The target is a bacterial plasmid maintenance system killer protein.

Target sequence: MILSFKDKETESFYHSGKSKVFPQEIQKRALLKLDALSYATNTKDLKAPPSNHLEKLSGNLQGFYNILINAKYRIIFKFDTNAYEVSILDYH

Starting nanobody, numbered sequentially along its chain: EVQLVESGGGVVQPGRSLRLSCAASGFDLSDSGMHWVRQAPGKGLEWIGNIYSDGSTDYNPSLKSLVTISRDDSTNTLYLQMNSLRAEDTAIYYCAKANYYIDNNKLGSALAYWGKGTLVTVSS

The predicted pose of the binder on its target:
């Protein structure tokens, strides 16, 4: 399950399936990734597919994980049996 | 505490191969992306490539045919295999780990944890 979101834009997008903020071309893949996150029971479930490039983050984002939507967009989240503080971010 | 220690450098002849090691402690390599970077004498840093937590790799296109990054999770050790070494490959080689941050609602990263480096000299 996803217990919480880090920002309102990601939360609204997940519940409605549409966003005016996120690029149209990523929205279908982003929803598939969010659904996979919602069904995950541990972070190891998210190592597949390899295109997720699952990574535990360090530094200012210690405690977060990252998976790719594409080259420019990521999902970051915390995890403790369920996902929480979930956000879609542009990666630069 | 994150610590990274490179080893395996030395003097090698052109055309030979060399494998560098990076011993990691304070975190599991299976949970983190890792990078190899080099600095030739008097030059800036050159990114070689990275390995993701799932074992997949990305390489600097100019080096892709010459290098392979791998790891051994049981020893928590990262490797850089270098082939067909040339004099221009003379450099200090570092393994490094990124910090991540959010700036203006964008995700960014910078390499912040570095080893001391290991010197590779390619010379006749």
């Amino acid at each position: 399950m996803i217990l919480s979101f880090k920002d309102k834009e990601t939360e609204s997008f997940y519940h409605s399936g549409k966003s005016k903020v996120f690029p149209q071309e990523i929205q279908k893949r982003a929803l598939l990734k969010l659904d996979a996150l919602s069904y995950a029971t541990n972070t190891k479930d998210l190592k597949a597919p390899p295109s997720n490039h699952l990574e535990k983050l360090s530094g200012n984002l210690q405690g977060f994980y990252n998976i790719l939507i594409n080259a420019k967009y990521r999902i970051i989240f915390k995890f403790d049996t369920n996902a929480y503080e979930v956000s879609i971010l542009d990666y630069h | 505490e994150v610590q990274l220690v490179e080893s395996g450098g030395g003097v090698v002849q052109p055309g030979r191969s060399l494998r560098l090691s990076c011993a990691a402690s304070g975190f599991d390599l299976s949970d983190s992306g890792m990078h190899w970077v080099r600095q030739a004498p008097g030059k800036g840093l050159e990114w070689i490539g990275n390995i993701y937590s799932d074992g997949s790799t990305d390489y600097n296109p100019s080096l892709k045919s010459l290098v392979t990054i791998s790891r051994d999770d049981s020893t928590n050790t990262l490797y850089l295999q270098m082939n067909s070494l040339r004099a221009e490959d003379t450099a200090i080689y570092y393994c490094a780990k990124a910090n991540y941050y959010i700036d203006n609602n964008k995700l960014g990263s910078a390499l912040a944890y570095w080893g001391k480096g290991t010197l590779v000299t390619v010379s006749s």

All structures and binding effects described here are predicted by computation rather than measured in the laboratory.

## Design 1: p.Leu107Ser

Serine replaces Leu107 in the binder's CDR3, which rests against target Arg74, Ile76, Leu89 and Tyr91 and forms backbone-to-backbone hydrogen bonds with Asp90 and His92. Predicted binding after this change is far worse than that of the starting sequence, which remains the current lead. The variant cannot be placed reliably on the target, possibly because a small polar residue cannot fill this largely hydrophobic site.

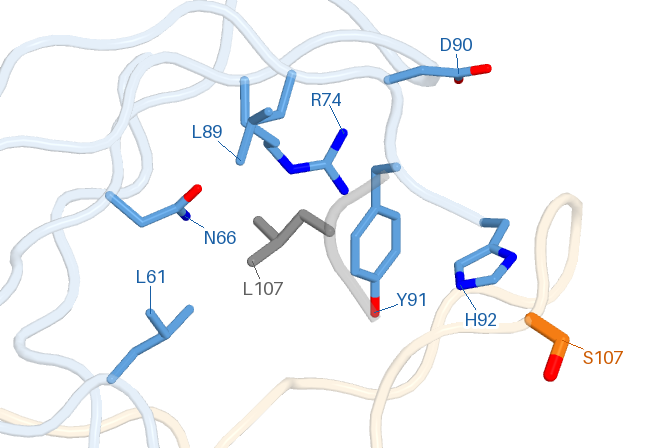
The p.Leu107Ser variant laid onto the earlier pose (old side chain gray, new orange), with target residues including Arg74, Leu89 and Tyr91 in blue. In every panel, a dashed line is a polar contact in that particular model; only those that persist from model to model count as bonds in the text.

## Design 2: p.Asp54Glu

Binder Asp54, a CDR2 residue touching target Pro50, becomes glutamate. Predicted affinity goes up, and the change is carried forward. Glu54 keeps the Pro50 contact and also touches and hydrogen-bonds to target His53, probably owing to its longer reach. Elsewhere, binder Asn99 gains a hydrogen bond to the target Gly59 backbone.

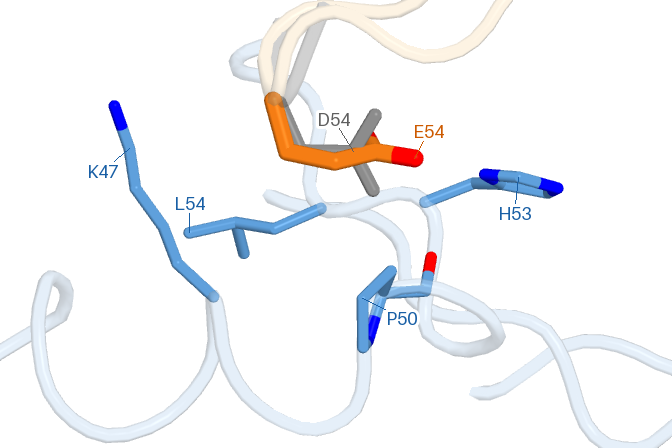
The p.Asp54Glu change beside target Pro50 and His53.

## Design 3: p.Asn99Ala

Alanine replaces CDR3 Asn99, which hydrogen-bonds to the target backbone at Gly59 and Asn60. The change brings an improvement in modelled binding and joins the current lead. Ala99 only grazes target Ser58 and Gly59, while binder Tyr113 gains contact with Ser58. A smaller residue may let the loop settle more comfortably.

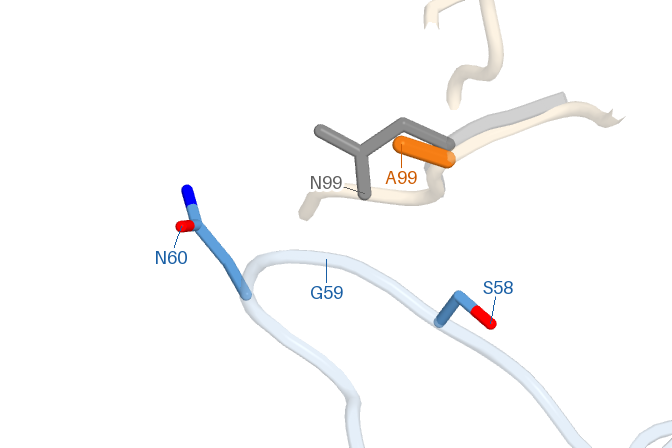
The p.Asn99Ala change with target Ser58, Gly59 and Asn60.

## Design 4: p.Ser30Glu

In CDR1, Ser30, whose backbone hydrogen-bonds to target Lys47, becomes glutamate. Computed binding is on par with that of the current lead, so serine stays. Glu30 keeps the bond and adds salt bridges to target Lys44 and Lys47, whose benefit may be offset by the cost of displacing water.

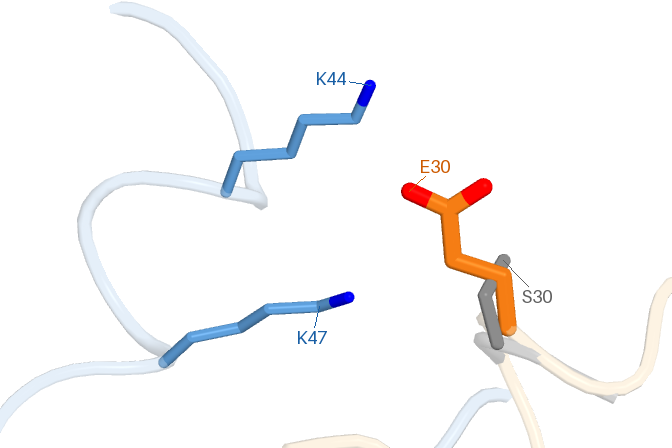
The p.Ser30Glu change near target Lys44 and Lys47.

## Design 5: p.Gly33Asn

Asparagine replaces CDR1 Gly33, whose backbone hydrogen-bonds to target Glu55. Predicted affinity rises sharply, making this design the current lead. Asn33 lies against Glu55 in place of that bond, and binder Lys97 loses a hydrogen bond to target Ser58. The gain may reflect added contact surface or a less flexible loop.

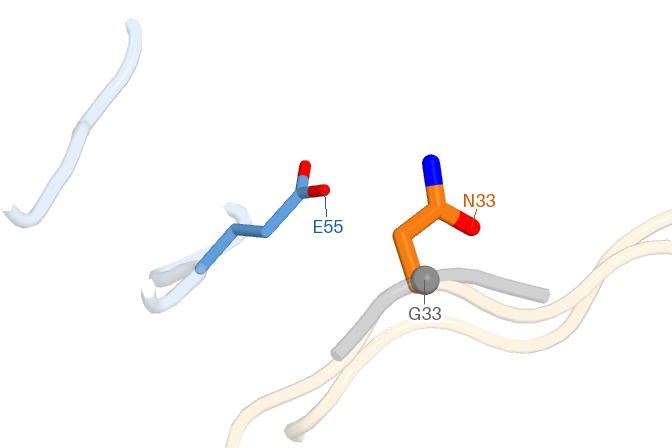
The p.Gly33Asn change beside target Glu55.

## Design 6: p.Asp103Ser

CDR3 Asp103, in marginal contact with target His92, becomes serine. The change produces no appreciable shift in predicted binding and is not retained. Ser103 has no persistent partner on the target, suggesting a peripheral position.

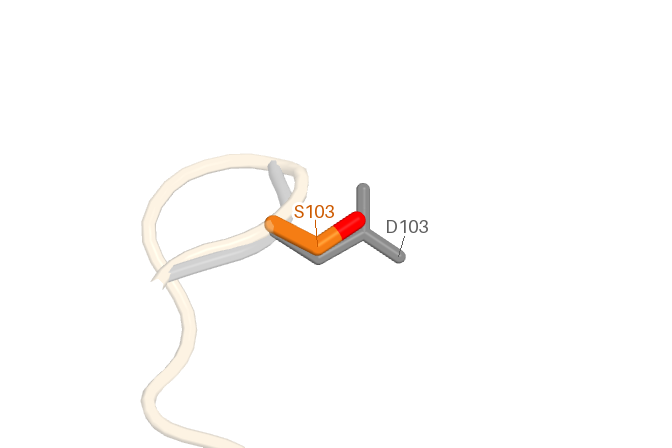
The p.Asp103Ser change, with no target residue near enough to draw.

## Design 7: p.Asp31Arg

Arginine replaces CDR1 Asp31, which lies against target Lys56 and shares a backbone-to-backbone hydrogen bond with it. Modelled binding is worse than that of the current lead, which stands. Arg31 preserves the bond but loses the packing, plausibly because a positive side chain is a poorer neighbour for lysine.

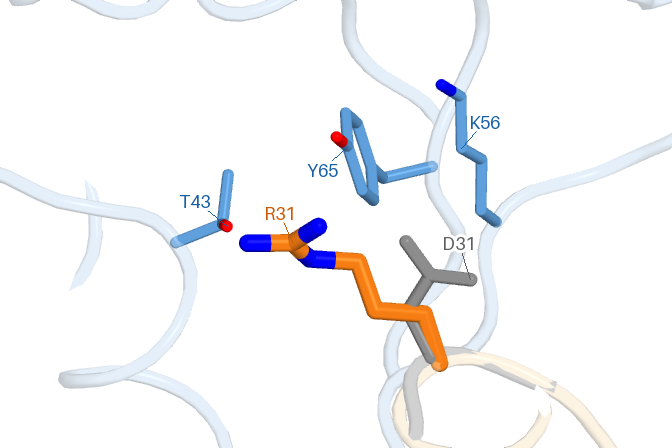
The p.Asp31Arg change with target Thr43, Lys56 and Tyr65.

## Design 8: p.Asn33Lys

Binder Asn33, resting against target Glu55, becomes lysine. Predicted affinity stays about the same, and asparagine is kept. Lys33 makes similar contact with Glu55, suggesting that having a side chain here matters more than complementary charge.

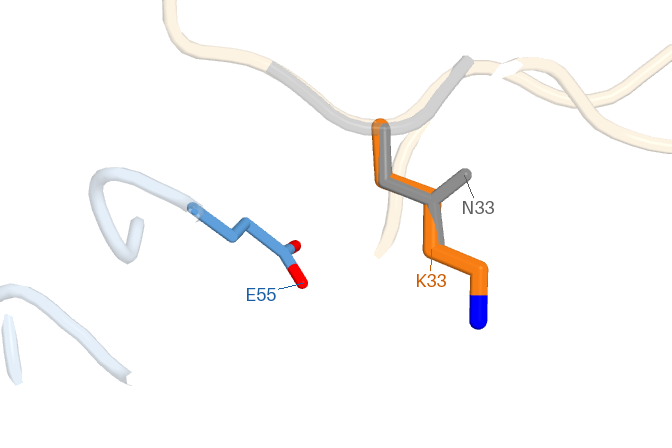
The p.Asn33Lys change beside target Glu55.

## Design 9: p.Glu54Ile

Isoleucine replaces binder Glu54, which touches target Pro50 and His53 and hydrogen-bonds to the latter. The result is a steep decline in computed binding, so glutamate stays. Ile54 contacts target Lys47 and Pro50, and binder Arg71 no longer sits near the like charge of Lys47. Losing the His53 interactions probably outweighs that relief.

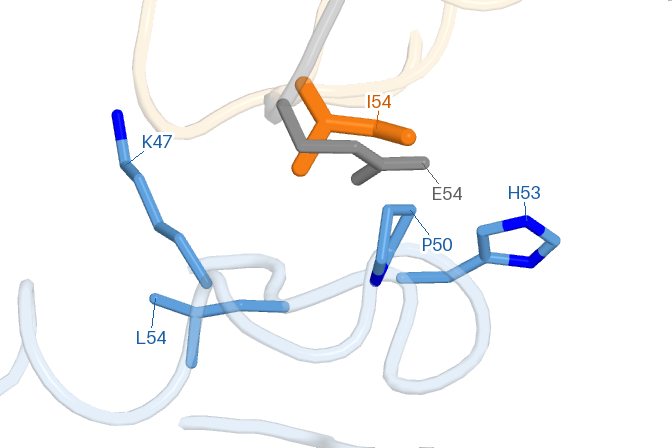
The p.Glu54Ile change with target Lys47, Pro50 and His53.

## Design 10: p.Asn33Thr

Threonine takes the place of binder Asn33, which contacts target Glu55. Predicted binding is comparable to that of the current lead, which is unchanged. Thr33 keeps the contact and adds a hydrogen bond to Glu55, yet the position appears to accept threonine, lysine and asparagine about equally.

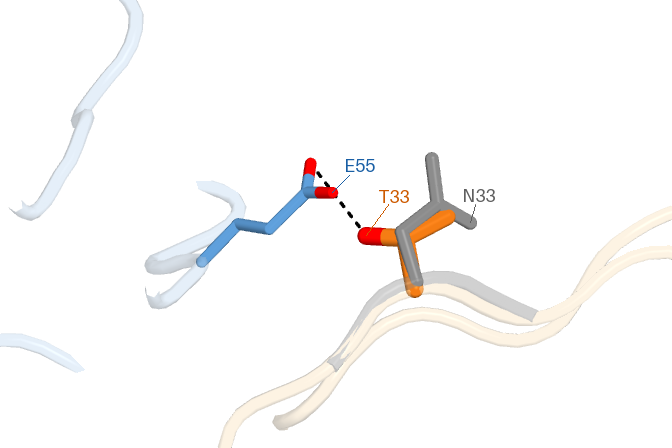
The p.Asn33Thr change beside target Glu55.

## Design 11: p.Lys106His

CDR3 Lys106, which touches target Asp90 and His92 and forms a salt bridge with Asp90, becomes histidine. Expected affinity holds roughly level, and lysine remains. His106 contacts and hydrogen-bonds to both residues, which may compensate for the missing salt bridge.

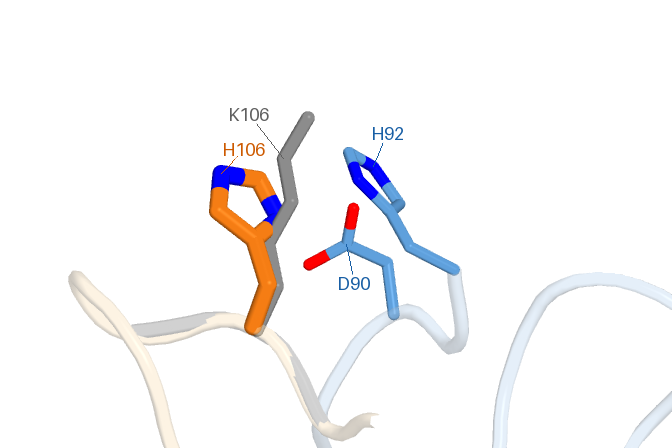
The p.Lys106His change with target Asp90 and His92.

## Design 12: p.Tyr100Leu

Leucine replaces CDR3 Tyr100, which lies against target Glu55, Leu57 and Leu61, hydrogen-bonds to Glu55, and pairs its backbone with those of Ser58 and Asn60. The change causes a large drop in modelled binding and is set aside. Leu100 contacts only target Leu57 and Asn66; binder Ser109 gains packing against target Tyr91, while binder Tyr113 loses its contact with target Ser58. Leucine probably cannot reproduce tyrosine's combination of a broad ring and a polar tip.

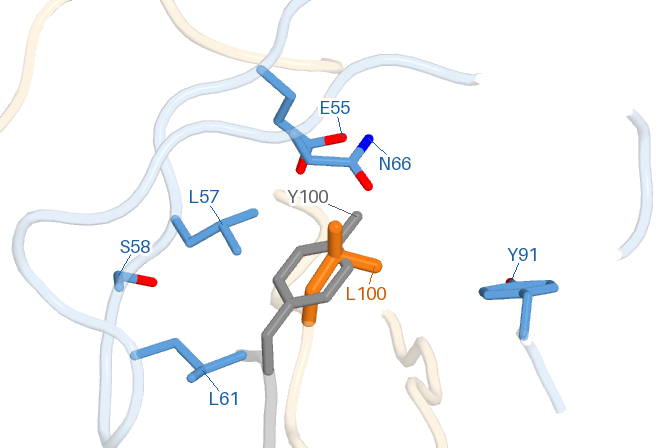
The p.Tyr100Leu change among target Glu55, Leu57, Leu61 and Asn66.

## Design 13: p.Tyr101Phe

CDR3 Tyr101, which only brushes target Asn60 and Leu61, becomes phenylalanine. Computed binding roughly matches that of the current lead, so tyrosine stays. Phe101 rests against Asn60, and the hydroxyl seems dispensable.

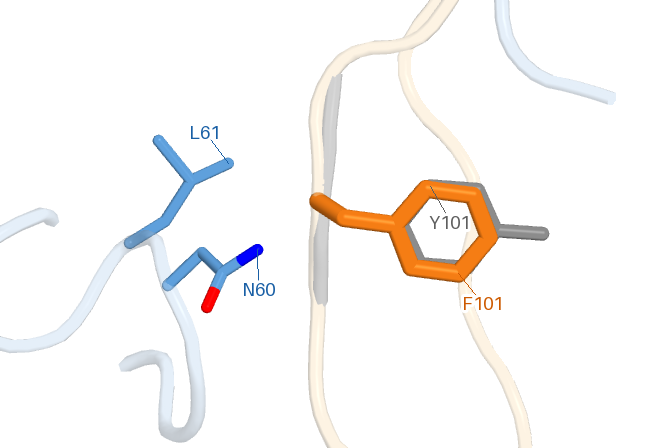
The p.Tyr101Phe change near target Asn60 and Leu61.

## Design 14: p.Ser53Asn

Asparagine replaces CDR2 Ser53, which hydrogen-bonds to the backbone of target Leu54. Predicted affinity falls sharply, and serine is kept. Asn53 retains the bond and adds contact with Leu54, while binder Arg71 is no longer close to target Lys47. These contacts do not explain the loss, although crowding is possible.

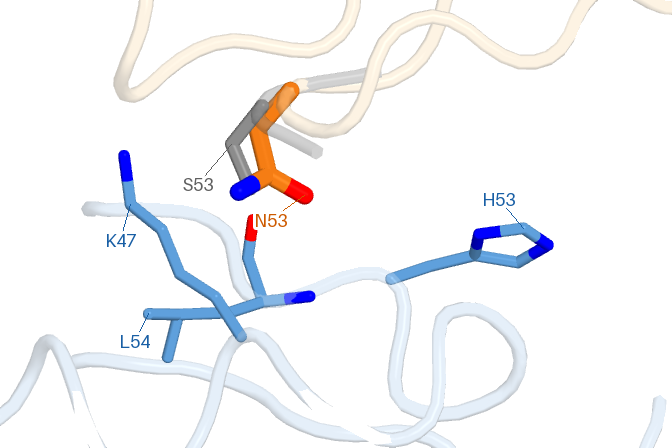
The p.Ser53Asn change with target Lys47, His53 and Leu54.

## Design 15: p.Ser53Tyr

The same binder serine, bonded to the target Leu54 backbone, becomes tyrosine. This gives a large decline in predicted binding, and the current lead stands. No dependable binding arrangement emerges, but the poor results for both larger residues suggest that space here is limited.

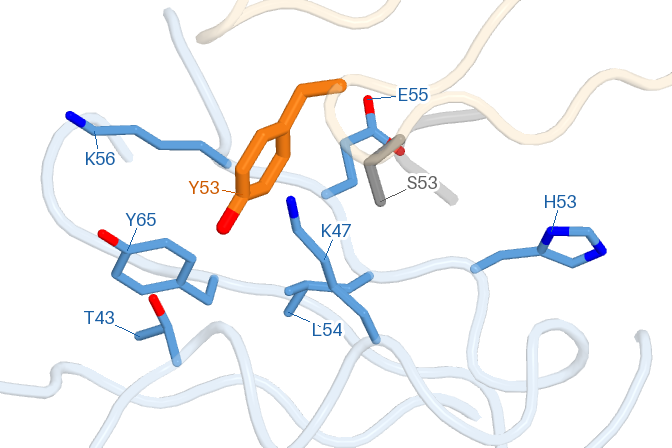
The p.Ser53Tyr change with target residues including His53, Leu54 and Tyr65.

## Design 16: p.Ala99Leu

Leucine replaces binder Ala99, which lightly touches target Ser58 and Gly59. Modelled binding is weaker than that of the current lead, so alanine remains. Leu99 presses against Gly59, while binder Tyr100 loses its backbone bond to target Asn60 and its contact with Leu61. As alanine also outperforms asparagine, bulk here probably hinders the seating of the loop.

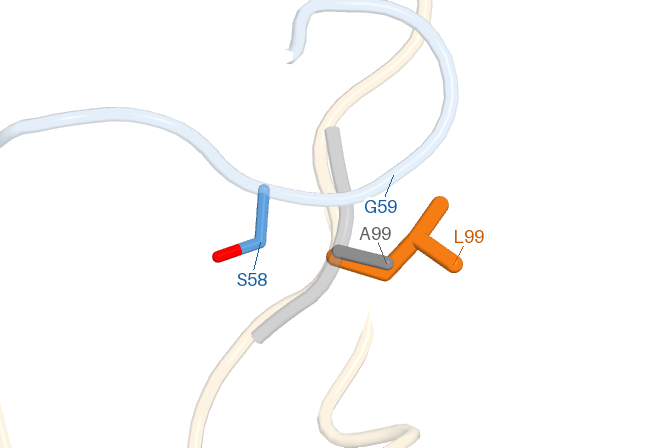
The p.Ala99Leu change beside target Ser58 and Gly59.

## The resulting binder and the target's preferences

The best design combines p.Gly33Asn, p.Asp54Glu and p.Asn99Ala. It is predicted to bind far better than the starting nanobody, and its interface is modelled with confidence.

Final sequence: EVQLVESGGGVVQPGRSLRLSCAASGFDLSDSNMHWVRQAPGKGLEWIGNIYSEGSTDYNPSLKSLVTISRDDSTNTLYLQMNSLRAEDTAIYYCAKAAYYIDNNKLGSALAYWGKGTLVTVSS

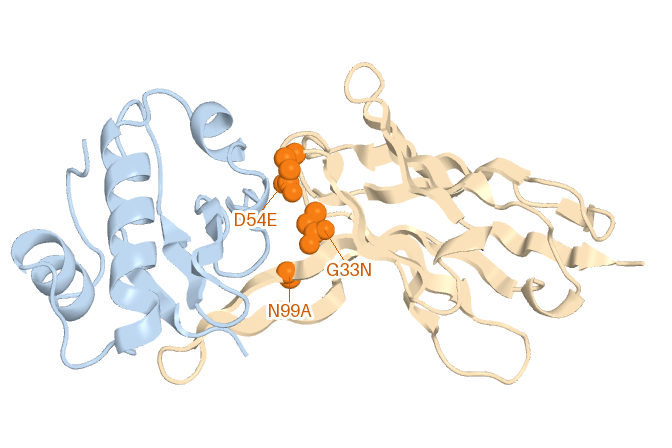
The final complex, with the target pale blue, the binder pale orange and the side chains from p.Gly33Asn, p.Asp54Glu and p.Asn99Ala as orange spheres.

The predictions favor two CDR3 anchors, each combining side-chain packing with backbone hydrogen bonds: tyrosine at binder position 100, against target Glu55, Leu57 and Leu61, and a hydrophobic leucine at 107, against target Arg74, Ile76, Leu89 and Tyr91. In CDR2, they favor a small serine at 53 to bond with the target Leu54 backbone, and a glutamate at 54 long enough to reach target His53. CDR1 fares better with aspartate than arginine at 31, beside target Lys56, and with asparagine, threonine or lysine rather than glycine at 33, against target Glu55. Binder position 99 is best kept small.

Binder positions 30, 101, 103 and 106 tolerate the changes tried without predicted gain, even where new salt bridges or hydrogen bonds form. The predictions argue against shrinking either anchor, adding bulk at binder positions 53 or 99, exchanging glutamate for hydrophobic isoleucine at 54, and placing a positive charge at 31.